Substitutions in a nanobody against a DUF1844 protein

The target is a DUF1844 domain-containing protein from a Planctomycetota bacterium. Its binding site combines two helical stretches with a loop that carries hydrophobic, polar and charged side chains. The binder is a 118-residue nanobody. All structures and binding effects here are computed, and none has been tested experimentally.

Target sequence: MTDEEKTAADAPLPGGNFRLFVQKLGYQALISMGLLDNPITNERSSNLSHAESIIDDLRMLRDKTAGNLEKDEKEHIEKVVSDLQHHFVTLQQKAGSES

Starting nanobody: QVQLVESGGGLVQAGGSLRLSCAASGSISSIGIYGWYRQAPGKQRDFLAVITSGGLTFYADSVKGRFTISRDNAKNTAYLQMNSLKVEDTAVYYCAAVDIKDIAASYWGQGTQVTVSS

The predicted pose of the binder on its target:
């Protein structure tokens, strides 16, 4: 790389479009878990099957990109997957315990 | 019950900054997510930012890079740092909190007015 001219000012923000895409999916998973209002309807509803599908997509994305991510990108998707999975399990346990 | 009290709103010139606070009290043990929303007169309530119990943040595109959500778990308080404010940021700002074990039990503050003058 042209070392001095490839500073942070010349590069995209850490994570670039990959980080933004991961954030978008994470946001949609939170909406699907009922943890955020739908931004179009301003209503809150949950679909745990849909949330699970989004989390599965994020895990697939993490696995398929392993070894090909910048450090910040890797750390970000790993944290997104971990945090969403934790919330999903908590909500799933509540849903499973209700009669 | 959970009570949320927003503070830090006010009048600010365009380009300025404000920091909003949302103090939670009551039965707060399973609140896992704080969020910030706003509503301008005659508009729908807009999502701005959320912070999860693990500290992960998500932002609306309209405020990304300008607003930062954070939380202080010792104080049971969420914050919204708002920089580079624009006239279109004028709204009532609401804090929300979500009980992670009962998503029907979400809580809202009464709101704090933010007015950005040109």
């Amino acid at each position: 790389m042209t070392d001095e001219e490839k500073t942070a000012a010349d590069a995209p923000l850490p994570g670039g479009n990959f980080r933004l895409f991961v954030q978008k999916l994470g946001y949609q998973a939170l909406i699907s878990m009922g943890l955020l209002d739908n931004p179009i309807t301003n209503e809150r509803s949950s679909n745990l099957s849909h949330a699970e599908s989004i989390i599965d997509d994020l895990r697939m994305l993490r696995d398929k990109t392993a070894g090909n991510l910048e450090k910040d990108e890797k750390e970000h998707i790993e944290k997104v997957v971990s945090d969403l999975q934790h919330h999903f399990v908590t909500l799933q346990q509540k849903a499973g315990s209700e009669s | 019950q959970v009570q949320l009290v927003e503070s830090g709103g006010g009048l600010v010139q365009a380009g300025g900054s404000l920091r909003l606070s949302c103090a939670a009290s009551g039965s707060i043990s399973s609140i896992g997510i704080y969020g910030w929303y706003r509503q301008a007169p005659g508009k729908q309530r807009d999502f701005l930012a959320v912070i999860t119990s693990g500290g992960l943040t998500f932002y609306a595109d309209s405020v990304k890079g300008r607003f930062t959500i954070s939380r202080d778990n010792a104080k049971n308080t969420a914050y919204l740092q708002m920089n580079s404010l624009k006239v279109e940021d004028t709204a009532v700002y609401y804090c929300a909190a979500v009980d992670i074990k009962d998503i029907a039990a979400s809580y809202w503050g009464q709101g704090t007015q933010v007015t950005v003058s040109s």

Numbering runs sequentially along each chain and follows no antibody scheme. Residues belong to the nanobody unless identified as the target's. Initially, CDR2 lies across the target helices around Y27 and D83, CDR1 meets the target loop at L35, and CDR3 reaches both loop and helix. Each round modifies the current lead, the best design so far.

Round 1 tests G54R in CDR2, where the glycine backbone hydrogen-bonds to target K79. Grafting G54R onto the current lead is predicted to loosen its grip. The variant has no reliable modeled placement, so contacts cannot explain the result, and glycine stays for now.

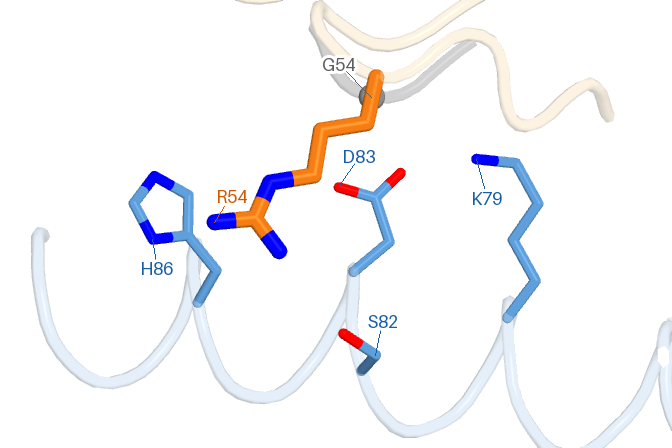
G54R overlaid on the earlier pose near target K79, S82, D83 and H86, with the old residue gray, the new one orange and target residues blue. These views use one predicted model apiece and draw its polar contacts as dashes; only those that persist from model to model count as bonds in the text.

Round 2 tries V50E, replacing a CDR2 valine that rests against target L36. Carrying V50E, the modeled complex appears less stable than the current lead. No dependable binding arrangement emerges. Burying a carboxylate beside a leucine is probably costly, and valine is kept.

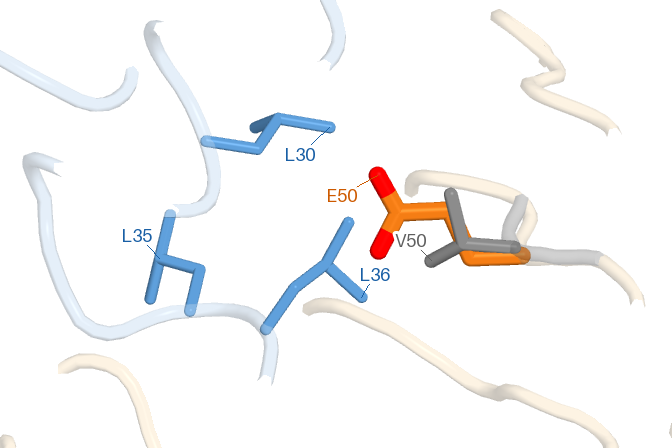
V50E overlaid on the earlier pose, with target L30, L35 and L36.

Round 3 brings K101E to CDR3, where the lysine leans on target T90. The prediction is an improvement on the current lead. E101 forms a salt bridge with target K94, and the A105 backbone gains a hydrogen bond to target R44, although I100 leaves target L35. Placing an acid near the target's lysine, in place of a like charge, is the likely benefit. K101E is carried forward.

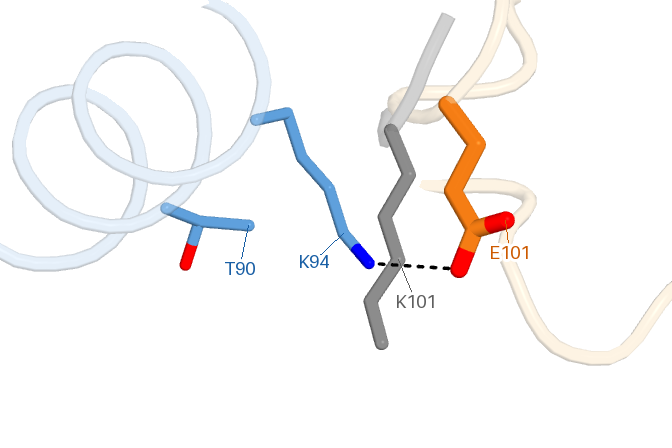
K101E with target T90 and K94.

Round 4 examines V50M, again at the valine touching target L36. For this binder, V50M is predicted to hinder binding. The model cannot settle on a placement. Since methionine and glutamate both fare worse, the position may need a compact side chain as well as a nonpolar one. Valine stays.

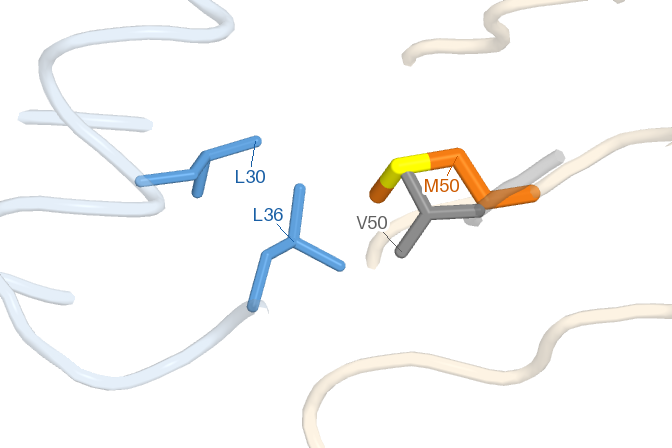
V50M with target L30 and L36.

Round 5 combines G32L+G54R. G32 in CDR1 only grazes target H87, while G54 makes its backbone bond to target K79. The variant is expected to bind more strongly than the current lead. L32 now lies against target H87, and R54 keeps the backbone bond while reaching target D83, H86 and H87. T52 and L56 also add contacts with target D83, though some others are lost. The larger side chains plausibly fill space along this helix. G54R fared worse alone, before K101E was present, so its effect seems to depend on context and neither substitution earns sole credit. Both are retained.

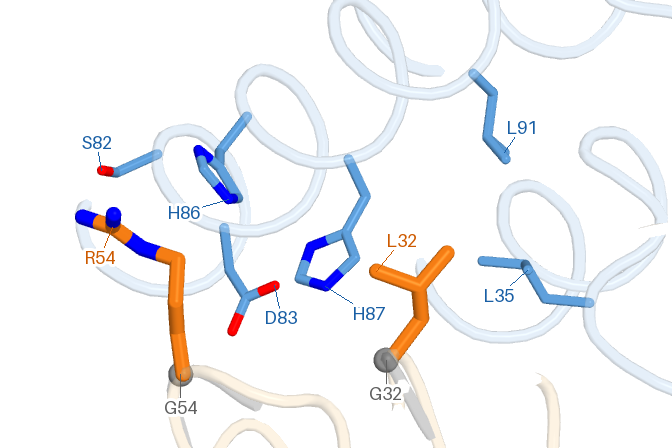
G32L+G54R with target L35, S82, D83, H86, H87 and L91.

Round 6 pairs S53A+E101R. S53 in CDR2 hydrogen-bonds to target H87, and E101 bridges to target K94. Adding the pair to the current lead greatly loosens its predicted grip. No trustworthy pose results. Alanine lacks the bonding hydroxyl, and arginine would restore a positive charge near the target's lysine, so either could be responsible. Both are discarded.

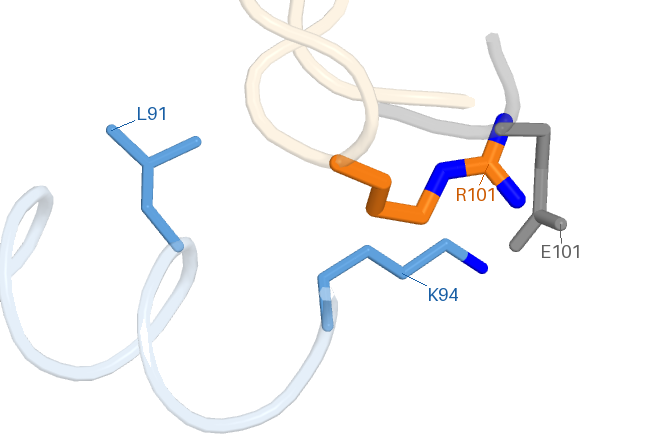
E101R, from S53A+E101R, overlaid on the earlier pose with target L91 and K94.

Round 7 makes I33V, shortening a CDR1 side chain that touches target L35. With I33V, the modeled complex appears more stable than the current lead. Valine preserves the contact, while L32 now also meets target L35 and V98 reaches target R44. Removing a methyl group may let the neighbors settle closer to the target loop. I33V joins the lead.

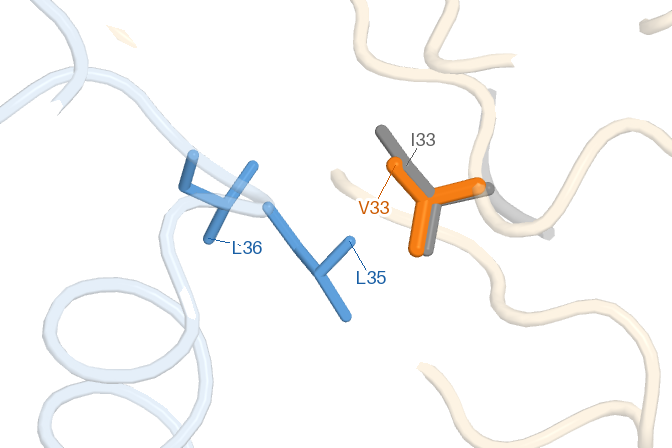
I33V with target L35 and L36.

Round 8 tests D99T, at a CDR3 aspartate with no persistent target contact. The computed result is a large regression from the current lead. Threonine has no lasting contact either, but the bridge from E101 to target K94 disappears, as does the contact between V50 and target L30. New contacts from I100 and S106 evidently do not compensate. D99 may act indirectly by shaping CDR3, and it is kept.

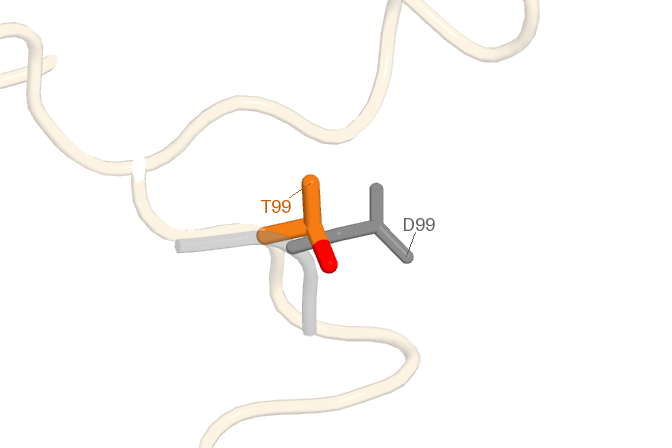
D99T, with no target residue close enough to be drawn.

Round 9 tries I103T. This CDR3 isoleucine sits against target L91 and K94, and its backbone bonds to target R44. The substitution is predicted to be roughly binding-neutral. Threonine holds the backbone bond and the contact with target L91 but misses target K94, and V98 slips from target R44. A smaller branched side chain apparently does enough here. With no clear gain, isoleucine remains.

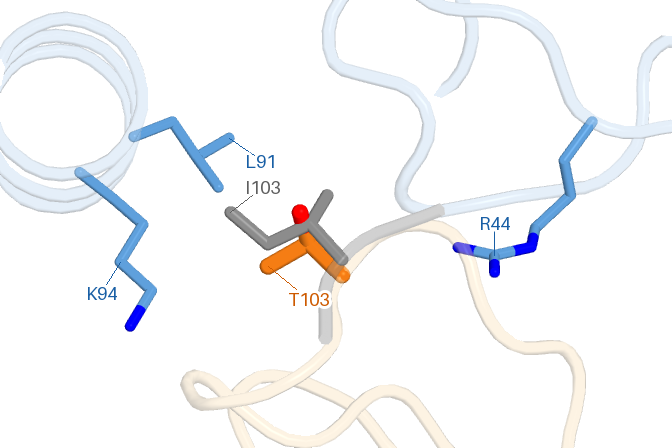
I103T with target R44, L91 and K94.

Round 10 introduces R54Q+A105M. R54 touches target H86 and bonds through its backbone to target K79, while the A105 backbone bonds to target R44. The variant is expected to bind far less strongly than the current lead. Q54 keeps its backbone bond and contacts target D83, H86 and H87. M105, however, only brushes target R44, and framework Y37 stops resting on target D37. This suggests trouble at the target loop, although the two effects cannot be separated. Neither is adopted.

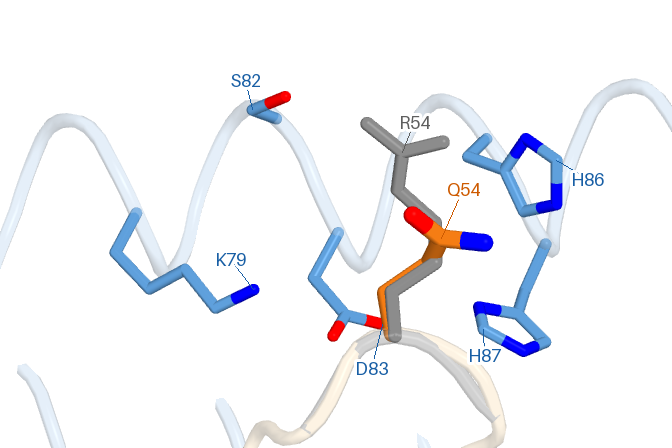
R54Q, from R54Q+A105M, with target K79, S82, D83, H86 and H87.

Round 11 combines Y59F+S106D. The Y59 backbone in CDR2 hydrogen-bonds to target Q23, and S106 in CDR3 now makes only glancing contact with target R44. Grafting both onto the current lead improves its predicted grip. F59 retains the backbone bond, which needs no ring hydroxyl, and D106 forms a salt bridge with target R44, while L32 loses target L35. The new charge pair is a plausible explanation, but this round does not isolate it. Both substitutions go forward.

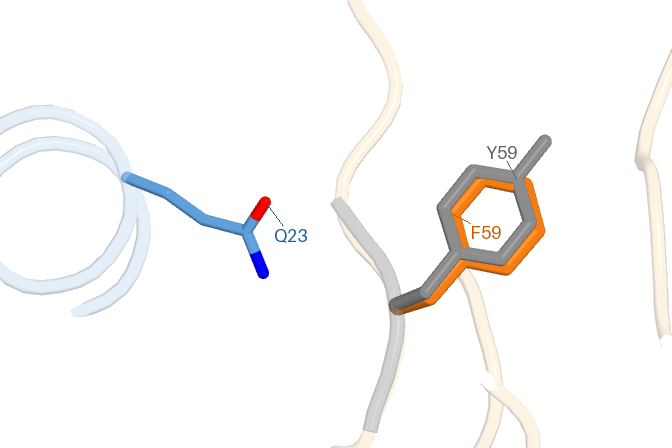
Y59F, from Y59F+S106D, with target Q23.

Round 12 examines V98L, where the CDR3 valine touches target L35 and R44. Carrying V98L, the modeled complex appears much less stable than the current lead. The variant cannot be placed with any certainty. Leucine is longer and branches farther from the backbone, so it may crowd the target loop. Valine stays.

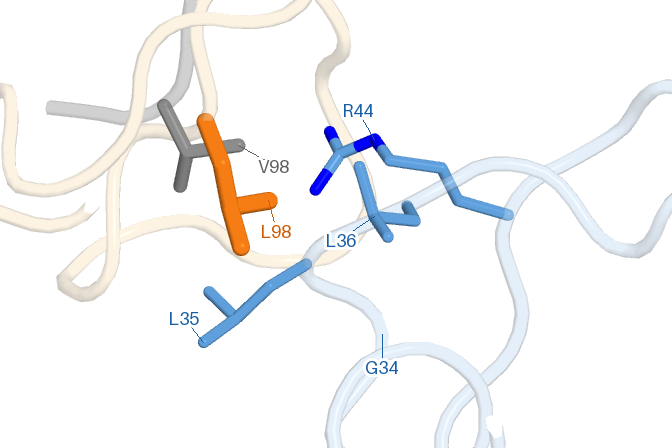
V98L overlaid on the earlier pose, with target G34, L35, L36 and R44.

Round 13 tests R54K+D106E, which preserves both charges. R54 lies along target H86 and H87, hydrogen-bonding to the former and, through its backbone, to target K79. D106 pairs with target R44. The prediction is a regression from the current lead. K54 keeps the backbone bond and touches target D83 and H86, but no longer hydrogen-bonds to the histidine. E106 still bridges to target R44 yet comes close to the like-charged target D37, and the F59 and A105 backbone bonds are lost. Side-chain shape and reach therefore seem to matter beyond charge, at one position or both. The lead is unchanged.

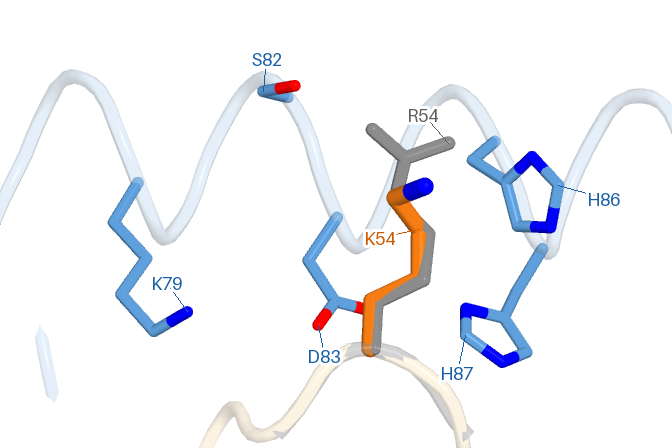
R54K, from R54K+D106E, with target K79, S82, D83, H86 and H87.

Round 14 pairs F58Y+D106S. F58 in CDR2 nestles among target Q23, G26, Y27, L30 and V80, while D106 makes its bridge to target R44. For this binder, the pair is predicted to hinder binding severely. Y58 loses target Y27 and V80, and S106 scarcely reaches target R44. Nearby, V50 loses target L30, and L56 loses target L84 and its backbone bond to target D83. Disturbed packing and the missing charge pair may both contribute. Neither substitution is kept.

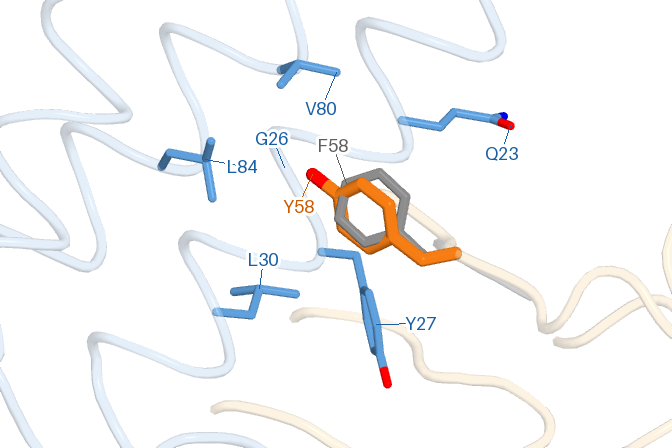
F58Y, from F58Y+D106S, with target Q23, G26, Y27, L30, V80 and L84.

Round 15 tries D106W at the aspartate paired with target R44. The variant is expected to bind much less strongly than the current lead. Tryptophan lies against target L36 and R44, but the nanobody shifts, separating Y37 from target D37 and V50 from target L30. A bulky ring seems a poor exchange for a short acid here, so aspartate remains.

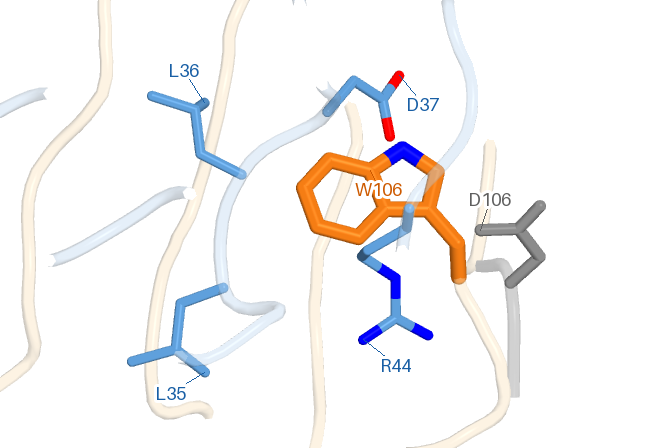
D106W with target L35, L36, D37 and R44.

Round 16 takes F58Y alone, altering the ring seated among target Q23, G26, Y27, L30 and V80. Introducing it into the current lead loosens the predicted grip. Of those partners, tyrosine keeps only target Q23 and Y27, and V50, L56 and F59 also lose contacts. The added hydroxyl probably suits this snug, largely nonpolar patch poorly. The setback is smaller than in round 14, suggesting that D106S carried its own cost. Phenylalanine stays.

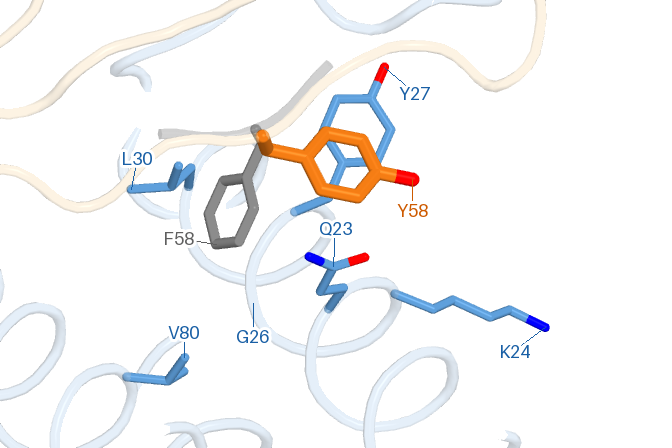
F58Y with target Q23, K24, G26, Y27, L30 and V80.

Round 17 tests F58E, replacing the same ring between the target helices. With F58E, the modeled complex appears far less stable than the current lead. Glutamate only skims target Q23, the pose moves, and both V50 and T52 lose target L30. The phenyl ring likely anchors CDR2 in a way that a flexible, charged side chain cannot. F58E is set aside.

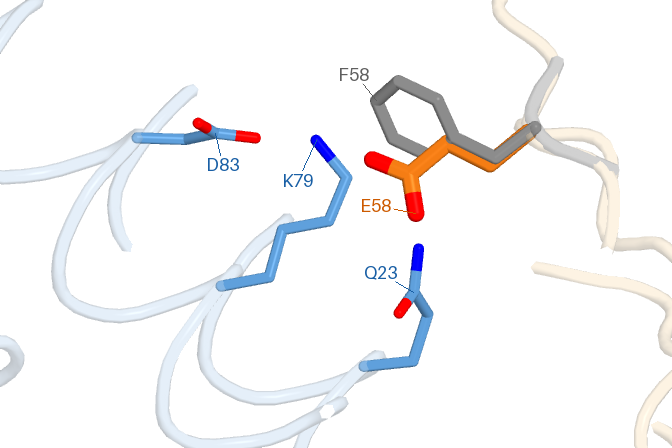
F58E with the old binder overlaid on the new pose, showing target Q23, K79 and D83.

Round 18 combines S53M+F58Y, changing the serine bonded to target H87 and the ring that spans target Q23 to V80. The computed result is a large regression from the current lead. M53 loses the hydrogen bond and only grazes target H86 and H87, while Y58 misses target V80. R54 also loses target H87 and its backbone bond to target K79. Because F58Y alone costs less, S53M probably adds a penalty, consistent with a need for serine's small polar side chain. Both are dropped.

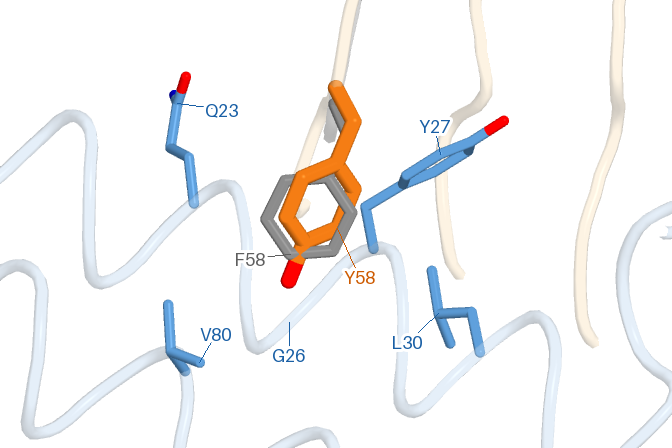
F58Y, from S53M+F58Y, with target Q23, G26, Y27, L30 and V80.

Round 19 makes L56I. This CDR2 leucine touches target K79, V80, D83 and L84, and its backbone bonds to target D83. For this binder, L56I is predicted to hinder binding. Isoleucine loses target L84 and the backbone bond, and R54 loses its own bond to target K79, although K64 gains a contact with target L20. Branching nearer the backbone may keep CDR2 from lying closely along the helix. Leucine is retained.

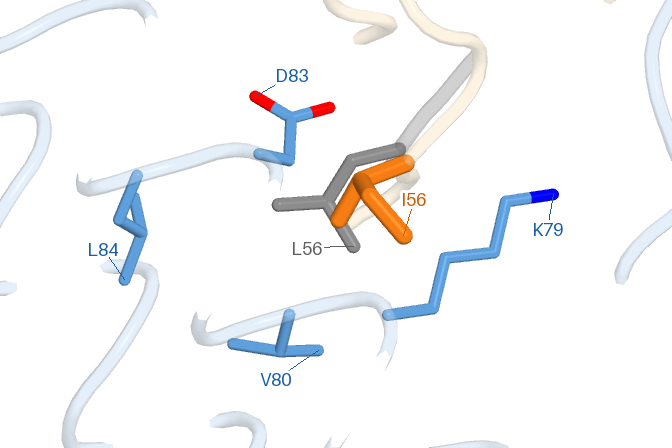
L56I with target K79, V80, D83 and L84.

The best design overall is the lead from round 11, carrying G32L+I33V+G54R+Y59F+K101E+S106D. It is predicted to bind far better than the starting nanobody, and its interface is modeled with confidence.

Final nanobody: QVQLVESGGGLVQAGGSLRLSCAASGSISSILVYGWYRQAPGKQRDFLAVITSRGLTFFADSVKGRFTISRDNAKNTAYLQMNSLKVEDTAVYYCAAVDIEDIAADYWGQGTQVTVSS

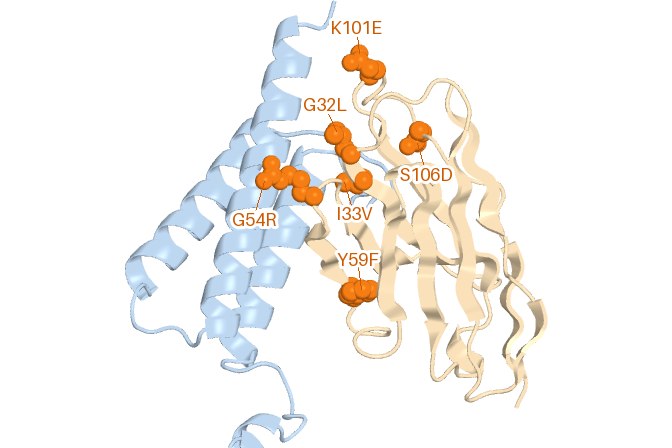
The whole final complex, with the target pale blue, the binder pale orange and side chains that differ from the start as orange spheres.

For this target, the predictions favor a closely fitted hydrophobic center. F58 sits against target G26, Y27, L30 and V80, with L56 reaching target V80 and L84. Compact valines at 33, 50 and 98 suit the surface formed by target L30, L35 and L36, which framework F47 also helps cover. Along the target helix bearing D83, H86 and H87, the favored arrangement has hydrogen-bonding T52 and S53, with L32 and R54 adopted as a pair.

Around that center, the predictions favor acids facing the target's basic residues: glutamate at 101 for target K94 and aspartate at 106 for target R44. CDR3 backbone bonds also hold target R44, while framework Y37 and R45 engage target D37. Position 103 tolerates threonine, whereas D99 appears important despite lacking a steady target contact. The models argue against longer side chains at 50 and 98, a hydroxyl or acid at 58, isoleucine at 56, a positive charge at 101 and a bulky ring at 106.